Side-chain replacements in a nanobody against a Panacea domain protein

The starting design was a nanobody of 115 residues, modelled against an antitoxin SocA-like Panacea domain-containing protein from an unclassified Pseudoalteromonas. Every structure and every effect on binding described here was computed, not measured.

Target sequence: MGYPAKVIANAFLDKAEQAGTTLTPMKLQKLIYYAHGWYLAIKNQPLIDEYIEAWDYGPVVSSVYSEFRNFGAAPIYSRATLWDQQQQNYVVPKPKQTDCDLHSLIDAIWNSYSQYDALKLSEMTHLEGAPWHTVKKKYPDFRNVQIPNEVIFDYFSAMLPKEEVANS

Starting nanobody: QVQLVESGGGLVQAGGSLRLSCAASGFKYPIIYMAWYRQAPGKEREWVAAINLVLGFTKYADSVKGRFTISRDNAKNTVYLQMNSLKPEDTAVYYCYVFDGKSYWGQGTQVTVSA

Here is the predicted structure of the unmutated complex.
């Protein structure tokens, strides 16, 4: 069962605040993407319950784009809100505190990727064989094509430790 | 350009220990996956240990589990293989391997375990 992408967005924004730094919208999108990819690989379940689309600068979740578009390339200083049906109000959604696997993943993604700026992270998503490149190669004339979770899973799971037959 | 440089091989008596190092340089993007393979004379190359550098997950071949430990130094793009309780059947050339969508191999370092 997946989270709304805004939940994951807020988790990374909290992580940045705790670290004394900020995130731009494009960098936030890439962190969400990497979290989704690694979670999918290790759990065989989607982290977010929304589609990831192949935009010009890499994978994007449209709901998160819409939430933070007004910041442009500037740092985000707000949090995403989501309608809470039980409270009948907008709330700042957060991951369940008891989801230890997610919290460990957020830490791992932060520690591994947060040192790179948005442009570098974008370039990494464009590498040959990466999910963005795979769908853009298949659909070169279409914009904002959905990147299937199967394509994402195949890419990230190939980098988990396992027995391999190496070719020279 | 891209280089993988192994070091730390040598001759050791059975029961002894060695620590192999693999220093990676020239990669444009973060290295995600590193592994050790080995090849004894007249045998096929076999996988020994691997580490995912994002998640920190490790895995070992059954033949070395409990005796070998793969680890990393994040600051130096270096991966280590600590080999304890060495046996003559561990004698091989040990190769460092990186996968980032393409396969990269080091030139290997000789480990010889005498009876």
């Amino acid at each position: 069962m997946g989270y709304p992408a805004k939940v994951i967005a807020n988790a990374f924004l909290d992580k940045a605040e705790q670290a004394g730094t900020t995130l731009t919208p494009m960098k936030l999108q890439k962190l969400i993407y990497y979290a989704h990819g690694w979670y999918l690989a290790i759990k065989n379940q989607p982290l977010i319950d929304e589609y990831i689309e192949a935009w010009d600068y890499g994978p994007v979740v449209s709901s998160v784009y819409s939430e933070f578009r007004n910041f442009g390339a500037a740092p985000i200083y707000s949090r995403a809100t989501l309608w809470d049906q039980q409270q009948q109000n907008y709330v700042v959604p957060k991951p369940k505190q008891t989801d230890c696997d997610l919290h460990s993943l957020i830490d791992a993604i932060w520690n591994s990727y947060s040192q790179y700026d948005a442009l570098k992270l974008s370039e990494m998503t464009h590498l040959e064989g990466a999910p963005w490149h795979t769908v853009k190669k298949k659909y070169p004339d279409f914009r904002n094509v959905q990147i299937p979770n199967e394509v994402i899973f195949d890419y990230f799971s190939a980098m988990l430790p396992k027995e391999e037959v190496a070719n020279s | 350009q891209v280089q993988l440089v192994e070091s730390g091989g040598g001759l050791v008596q059975a029961g002894g220990s060695l620590r192999l190092s693999c220093a990676a340089s020239g990669f444009k993007y973060p290295i995600i996956y590193m592994a050790w393979y080995r090849q004894a004379p007249g045998k096929e190359r076999e996988w020994v240990a691997a580490i995912n550098l994002v998640l920190g997950f490790t895995k070992y071949a059954d033949s070395v589990k409990g005796r070998f430990t793969i680890s990393r130094d994040n600051a130096k793009n270096t991966v280590y293989l600590q080999m304890n309780s060495l046996k003559p059947e561990d004698t091989a050339v040990y190769y460092c391997y990186v996968f980032d969508g393409k396969s990269y191999w080091g030139q290997g370092t000789q480990v010889t375990v005498s009876a």

Residues are numbered sequentially along each chain, not by an antibody scheme. The nanobody's CDR1 lay against a helical stretch of the target containing K120, E123 and M124, and reached the target's Y116 and L127 nearby. CDR2 covered the target's W38, I42, S112 and Y113 and, with help from the framework, met the segment running from M159 into the following loop. CDR3 touched the target's M159. Each trial made one or more replacements in the template, meaning the best design up to that point, and was compared with it.

Trial 1 combined Y29D in CDR1 with N52R in CDR2. The binder's Y29 had rested on target K120, E123, M124 and L127 and hydrogen-bonded to E123, while its N52 had touched target W38 and P161 and bonded to the backbone of M159. The variant's predicted affinity sank far below the template's, and it could not be placed reliably on the target. Aspartate may have been repelled by E123, or arginine may have been too long for asparagine's place, but the effects could not be separated.

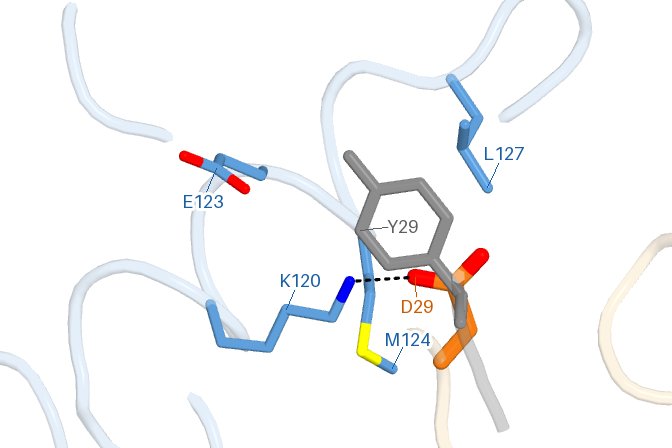
Y29D near target K120, E123, M124 and L127, with the old side chain gray, the new one orange and target residues blue. In every panel, a dashed line is a polar contact in that particular model; the discussion ignores those that don't recur across predictions.

Trial 2 made the replacement F99A in CDR3, removing a ring that had leaned on target M159. It had essentially no effect on predicted binding, and the template was kept. Alanine made no lasting contact with the target, which suggested that the ring had contributed little despite touching it.

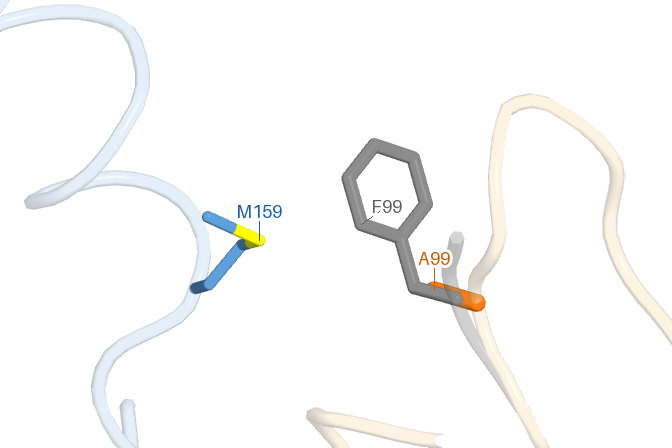
F99A beside target M159.

Trial 3 introduced L55K in CDR2, where leucine had lain against target W38. With this replacement, predicted affinity decreased sharply, and no dependable binding arrangement emerged. Lysine probably fared badly because covering a hydrophobic surface would deprive its charge of water.

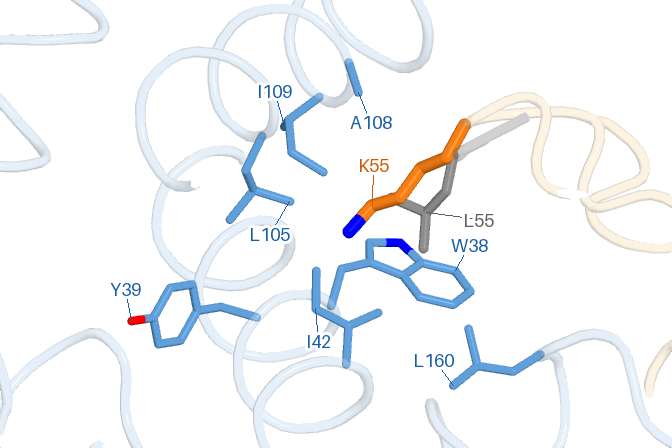
L55K, laid onto the template's pose, among target W38, I42, L105 and neighbouring residues.

Trial 4 paired Y29W, at the tyrosine lying across target K120, E123, M124 and L127, with S103G, at a CDR3 serine that had no regular contact. The variant's computed affinity fell well below the template's, and its position was uncertain. Tryptophan is bulkier and lacks the hydroxyl, though glycine could also have loosened CDR3.

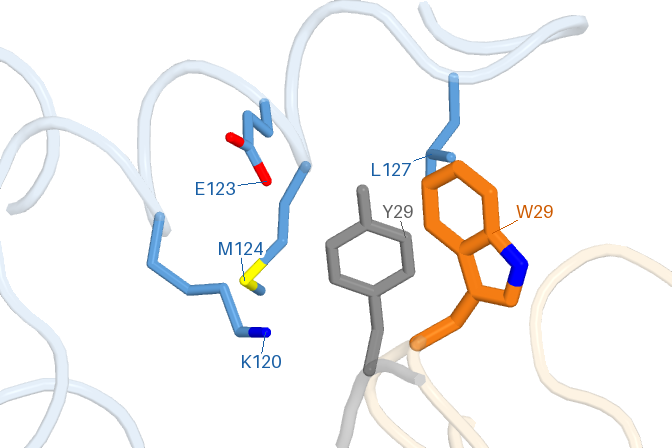
Y29W, laid onto the template's pose, near target K120, E123, M124 and L127.

Trial 5 tested Y29R alone, again removing the tyrosine and its hydrogen bond to target E123. The replacement severely impaired predicted binding and left no convincing complex. Although arginine could in principle pair with E123, this surface seemed to need tyrosine's shape more than an opposite charge.

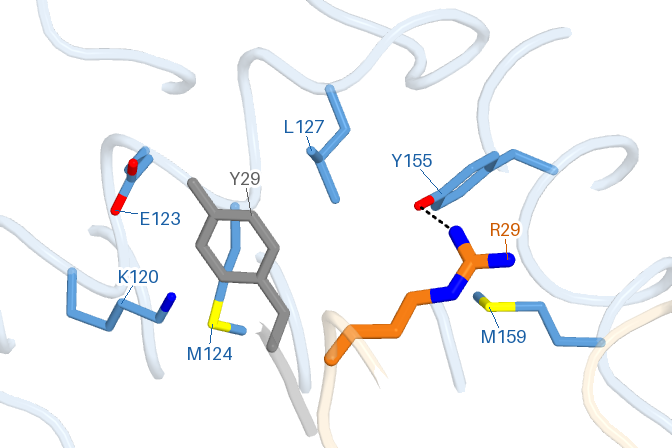
Y29R with target K120, E123, M124, L127, Y155 and M159.

Trial 6 combined Y29F, A50I, N52Y and F99Y. Besides the binder's Y29 on the target's K120 to L127 stretch, these affected A50 on target P161, N52 on W38, M159 and P161, and F99 on M159. Predicted affinity decreased greatly, and the binder found no settled position. Losing the hydroxyl at 29 or crowding target P161 with larger side chains could each have been responsible.

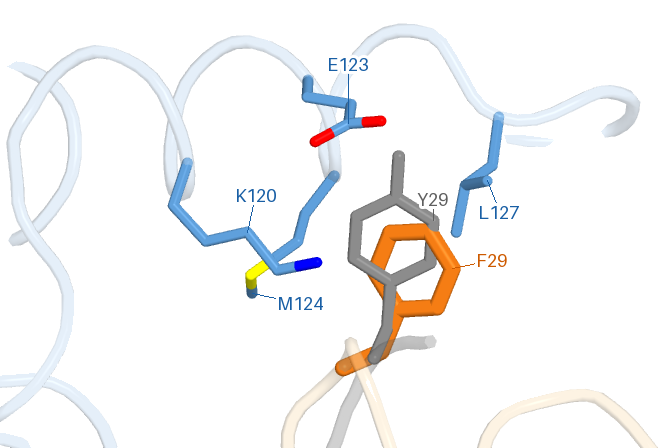
Y29F near target K120, E123, M124 and L127.

Trial 7 joined F57I in CDR2 with F99A. The binder's F57 had touched target I42 and P161, and its F99 had touched M159. The variant's predicted affinity rose above the template's, and both replacements were carried forward. I57 retained only the P161 contact, and A99 had no steady partner. The binder's Y33 now also reached P161, and its K65 formed a salt bridge with target E163. Since F99A alone had been neutral, F57I was the likelier cause, perhaps because a smaller side chain let the binder settle around the proline.

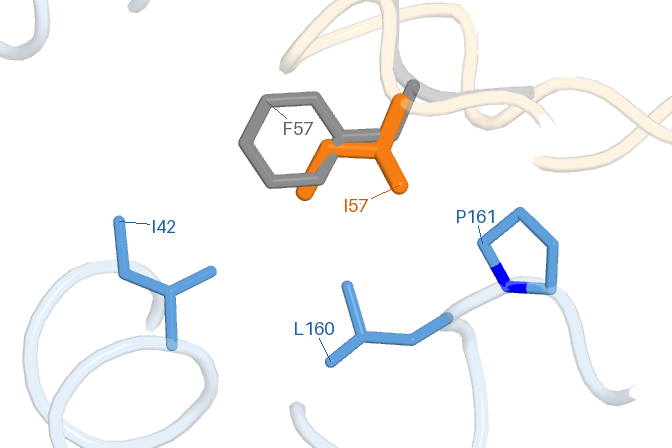
F57I beside target I42, L160 and P161.

Trial 8 introduced L55F, enlarging the residue that lay on target W38. In this template, it impaired predicted binding. Phenylalanine reached target I42, L105 and A108 as well as W38, and the binder's N52 and I57 picked up L160 and I42, respectively. However, binder Y33 lost target P161, N52 lost W38, and V54 lost Y113. The ring's wider reach apparently came at its neighbours' expense.

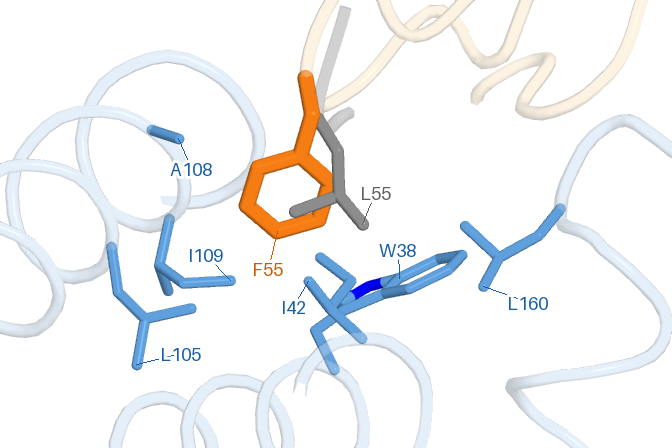
L55F among target W38, I42, L105, A108, I109 and L160.

Trial 9 made the replacement I57Y, at the isoleucine resting on target P161. Affinity was predicted to decrease. Tyrosine touched target I42 and P161, as the original phenylalanine had, and the binder's Y33 lost P161. Both aromatic residues thus lacked a neighbouring contact seen with isoleucine, supporting a preference for a compact side chain here.

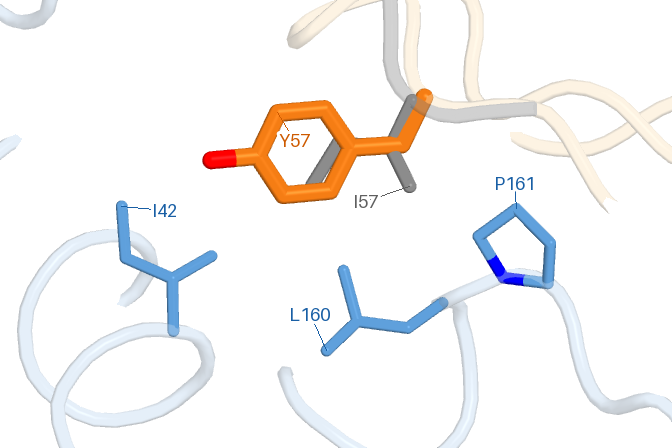
I57Y beside target I42, L160 and P161.

Trial 10 combined Y29T, P30E, I51V and I57R. In this template, binder Y29 lay on target K120, M124 and L127, and P30 on Y116 and M124, while I57 rested on P161 and I51 only grazed it. The variant's modelled affinity dropped far below the template's, with no trustworthy placement. Removing the tyrosine and putting charges at two nonpolar positions were all plausible causes.

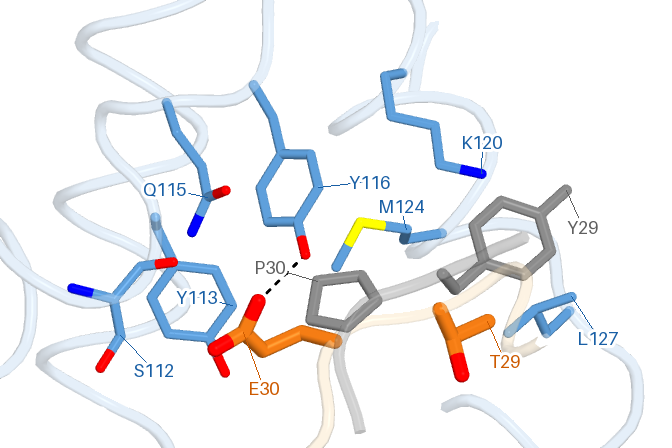
P30E and Y29T near target Y116, K120, M124, L127 and neighbouring residues.

Trial 11 tested I51Y, at the CDR2 residue that only brushed target P161. The replacement weakened predicted binding. Tyrosine made no persistent target contact, yet the interface shifted. Binder Y33 gained target M159 and L160, and K102 gained E128, but K28 lost its backbone hydrogen bond to K120, P30 lost M124, and W47 lost E163. The larger residue probably acted indirectly, by altering how the loops sat.

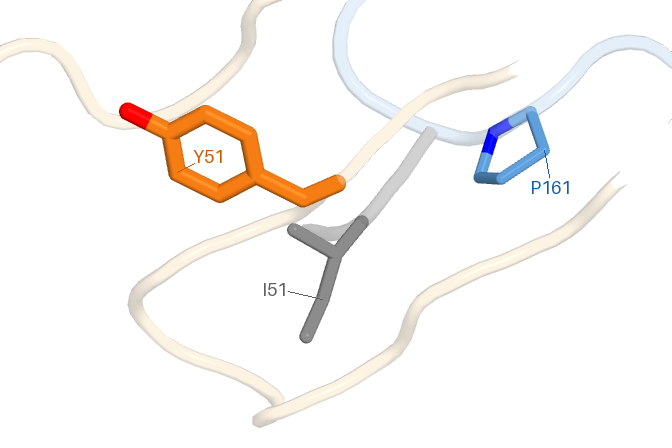
I51Y near target P161.

Trial 12 introduced P30L in CDR1, where proline had touched target Y116 and M124. Predicted affinity increased, and this variant became the template. Leucine lay against target S112, Y113 and Y116 and made a backbone hydrogen bond to Y116. Unlike proline, leucine has a backbone NH to donate, and it reaches farther. These gains presumably outweighed the loss of the hydrogen bond from binder K28 to target K120 and the salt bridge from binder K65 to target E163.

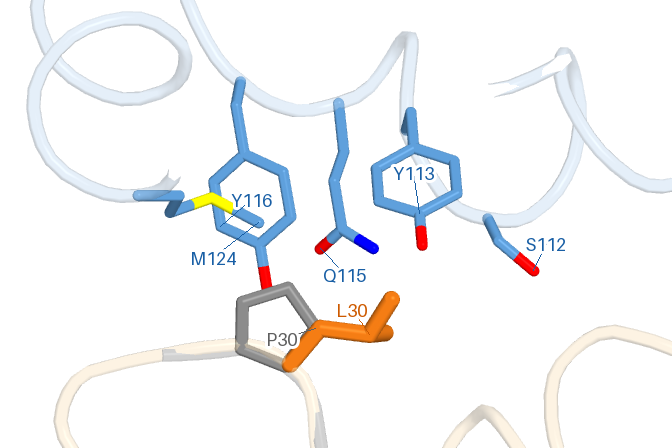
P30L with target S112, Y113, Q115, Y116 and M124.

Trial 13 returned to L55F, again replacing the leucine on target W38, now with L30 present. The variant's predicted affinity sank far below the template's. The ring again reached target W38, I42, L105 and A108, while binder N52 lost W38 and V54 lost Y113. This time binder Y29 also lost contact with target E123, suggesting that the disturbance extended into CDR1.

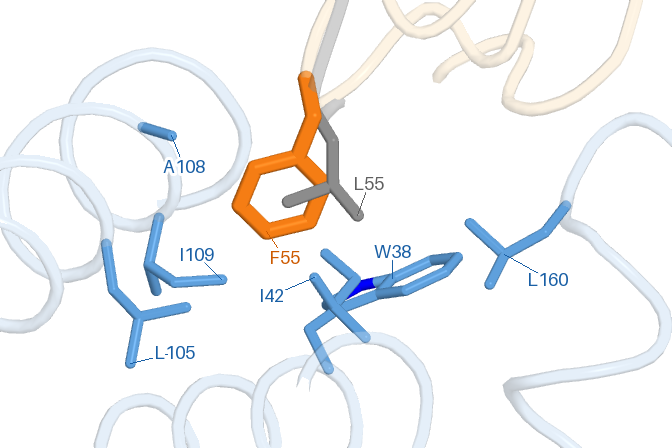
L55F in the L30 template, among target W38, I42, L105, A108, I109 and L160.

Trial 14 paired L53K and L55D in CDR2. The binder's L53 had only skimmed target S112, whereas L55 had covered W38. Together the replacements greatly impaired predicted binding, and no reliable complex formed. Aspartate on the hydrophobic patch was the stronger suspect, given the result with lysine there, but L53K may have contributed.

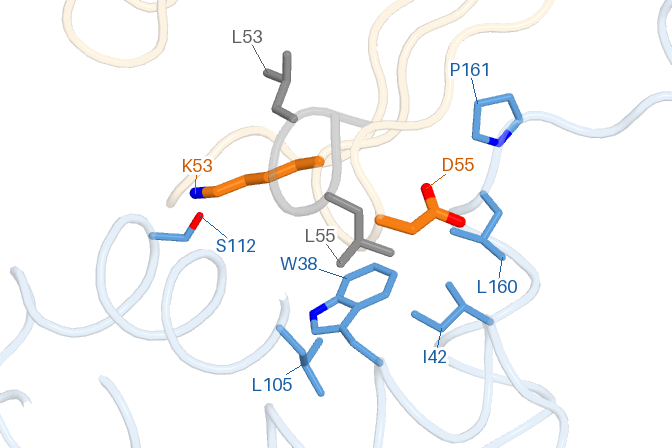
L55D and L53K, laid onto the template's pose, near target W38, I42, L105, S112, L160 and P161.

Trial 15 made the replacement V54A, trimming a CDR2 side chain that touched target W38, S112 and Y113. Computed affinity decreased steeply. Alanine still touched W38 and Y113 and made a backbone hydrogen bond to S112, although binder L30 lost S112. Binder Y33 and Y37 also gained hydrogen bonds to the backbone of target K162 and E164, respectively. These changes did not readily explain so large a fall; valine's two methyl groups may have filled space that alanine left open.

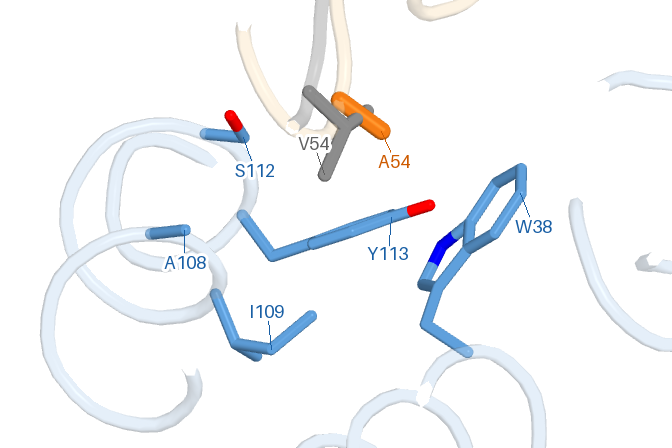
V54A among target W38, A108, I109, S112 and Y113.

Trial 16 combined I32P, L53I, L55F and D100R. Binder I32 had touched target W38 and M159, L53 had grazed S112, L55 had rested on W38, and D100 in CDR3 had lacked a steady partner. The variant's predicted affinity rose above the template's, and all four replacements were carried forward.

P32 and I53 kept their predecessors' contacts, F55 spread over target W38, I42, L105 and A108, and R100 reached L127 and M159. Binder K28 gained a salt bridge with target E123, Y29 gained Y116, and Y33 gained M159, while Y29 lost L127, L30 lost S112, and N52 lost W38. Arginine's long chain may have supplied useful packing, and proline may have stiffened CDR1, but no replacement could be credited individually. F55 touched the same residues as when it had lowered predicted affinity, so its value apparently depended on its surroundings, unless the others simply outweighed it.

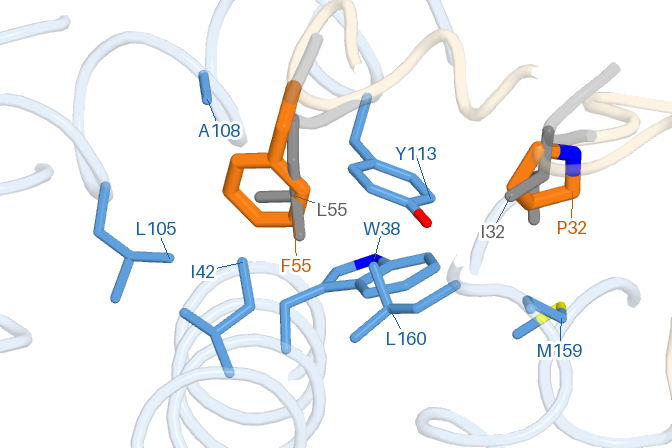
L55F and I32P with target W38, I42, L105, A108, Y113, M159 and L160.

Trial 17 paired L30I with R100P. Binder L30 had touched target Y113 and Y116, with a backbone bond to the latter, and R100 had lain on L127 and M159. The pair strongly impaired predicted binding. I30 preserved leucine's contacts, whereas P100 touched only target Y155. Salt bridges from binder K28 to target E123 and binder K102 to target E128 disappeared, as did Y29's packing on E123. This pointed toward R100P, without clearing L30I.

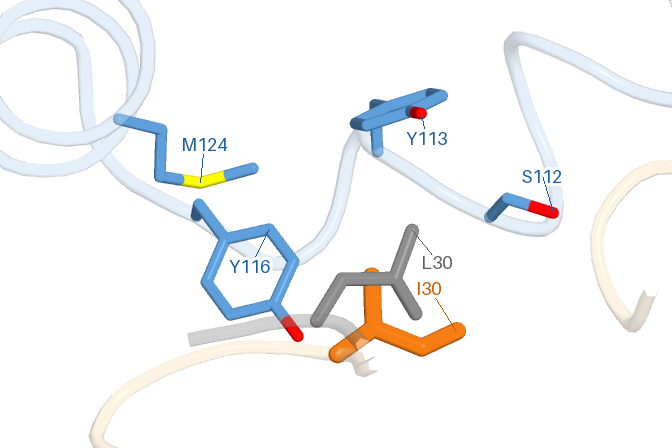
L30I near target S112, Y113, Y116 and M124.

Trial 18 introduced F55E, replacing the ring that covered target W38, I42, L105 and A108. Affinity was predicted to decrease drastically, and the binder had no well-defined position. As with lysine and aspartate, the likely reason was the cost of burying a charge on a hydrophobic patch.

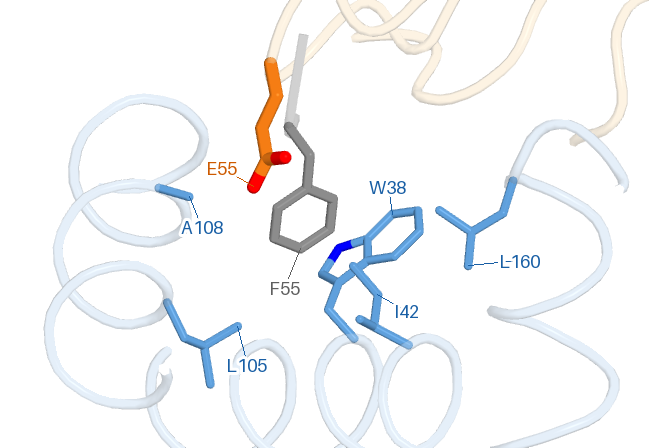
F55E, laid onto the template's pose, among target W38, I42, L105, A108 and L160.

The best design overall came from trial 16 and carried P30L, I32P, L53I, L55F, F57I, F99A and D100R. Its interface was modelled with confidence, and its predicted binding was far better than that of the starting design.

Final nanobody: QVQLVESGGGLVQAGGSLRLSCAASGFKYLIPYMAWYRQAPGKEREWVAAINIVFGITKYADSVKGRFTISRDNAKNTVYLQMNSLKPEDTAVYYCYVARGKSYWGQGTQVTVSA

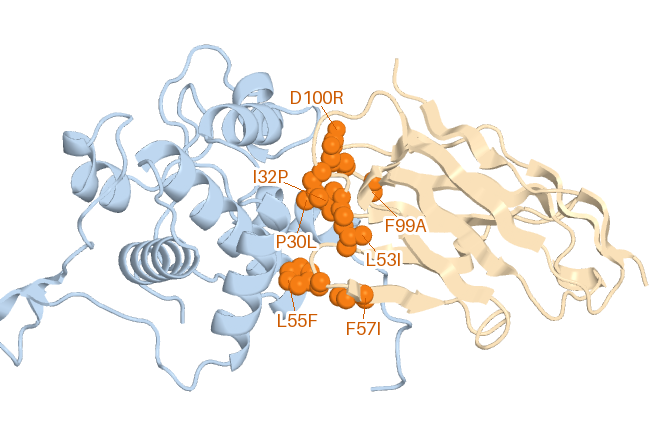
The final complex, with the target pale blue, the binder pale orange and side chains that differ from the start as orange spheres.

The predictions favored a binder that covered the target's hydrophobic patch around W38 with nonpolar side chains: valine over alanine at 54, and leucine at 55, with phenylalanine there favored only alongside P32, I53 and R100. In CDR1 they favored tyrosine at 29, against target K120, E123 and M124, and leucine over proline at 30, against Y113 and Y116. Around target M159 and P161, the best design retained Y33, the small A50 and the hydrogen-bonding N52, and isoleucine was preferred to an aromatic ring at 57. Its R100 lay on target L127 and M159, while K28, K59 and K102 paired with target E123, E163 and E128, though these were not tested individually. The ring at 99 was dispensable. The predictions argued against a charge at 55, a bulky ring at 51, shrinking V54 and giving up Y29, as every variant lacking that tyrosine fared much worse.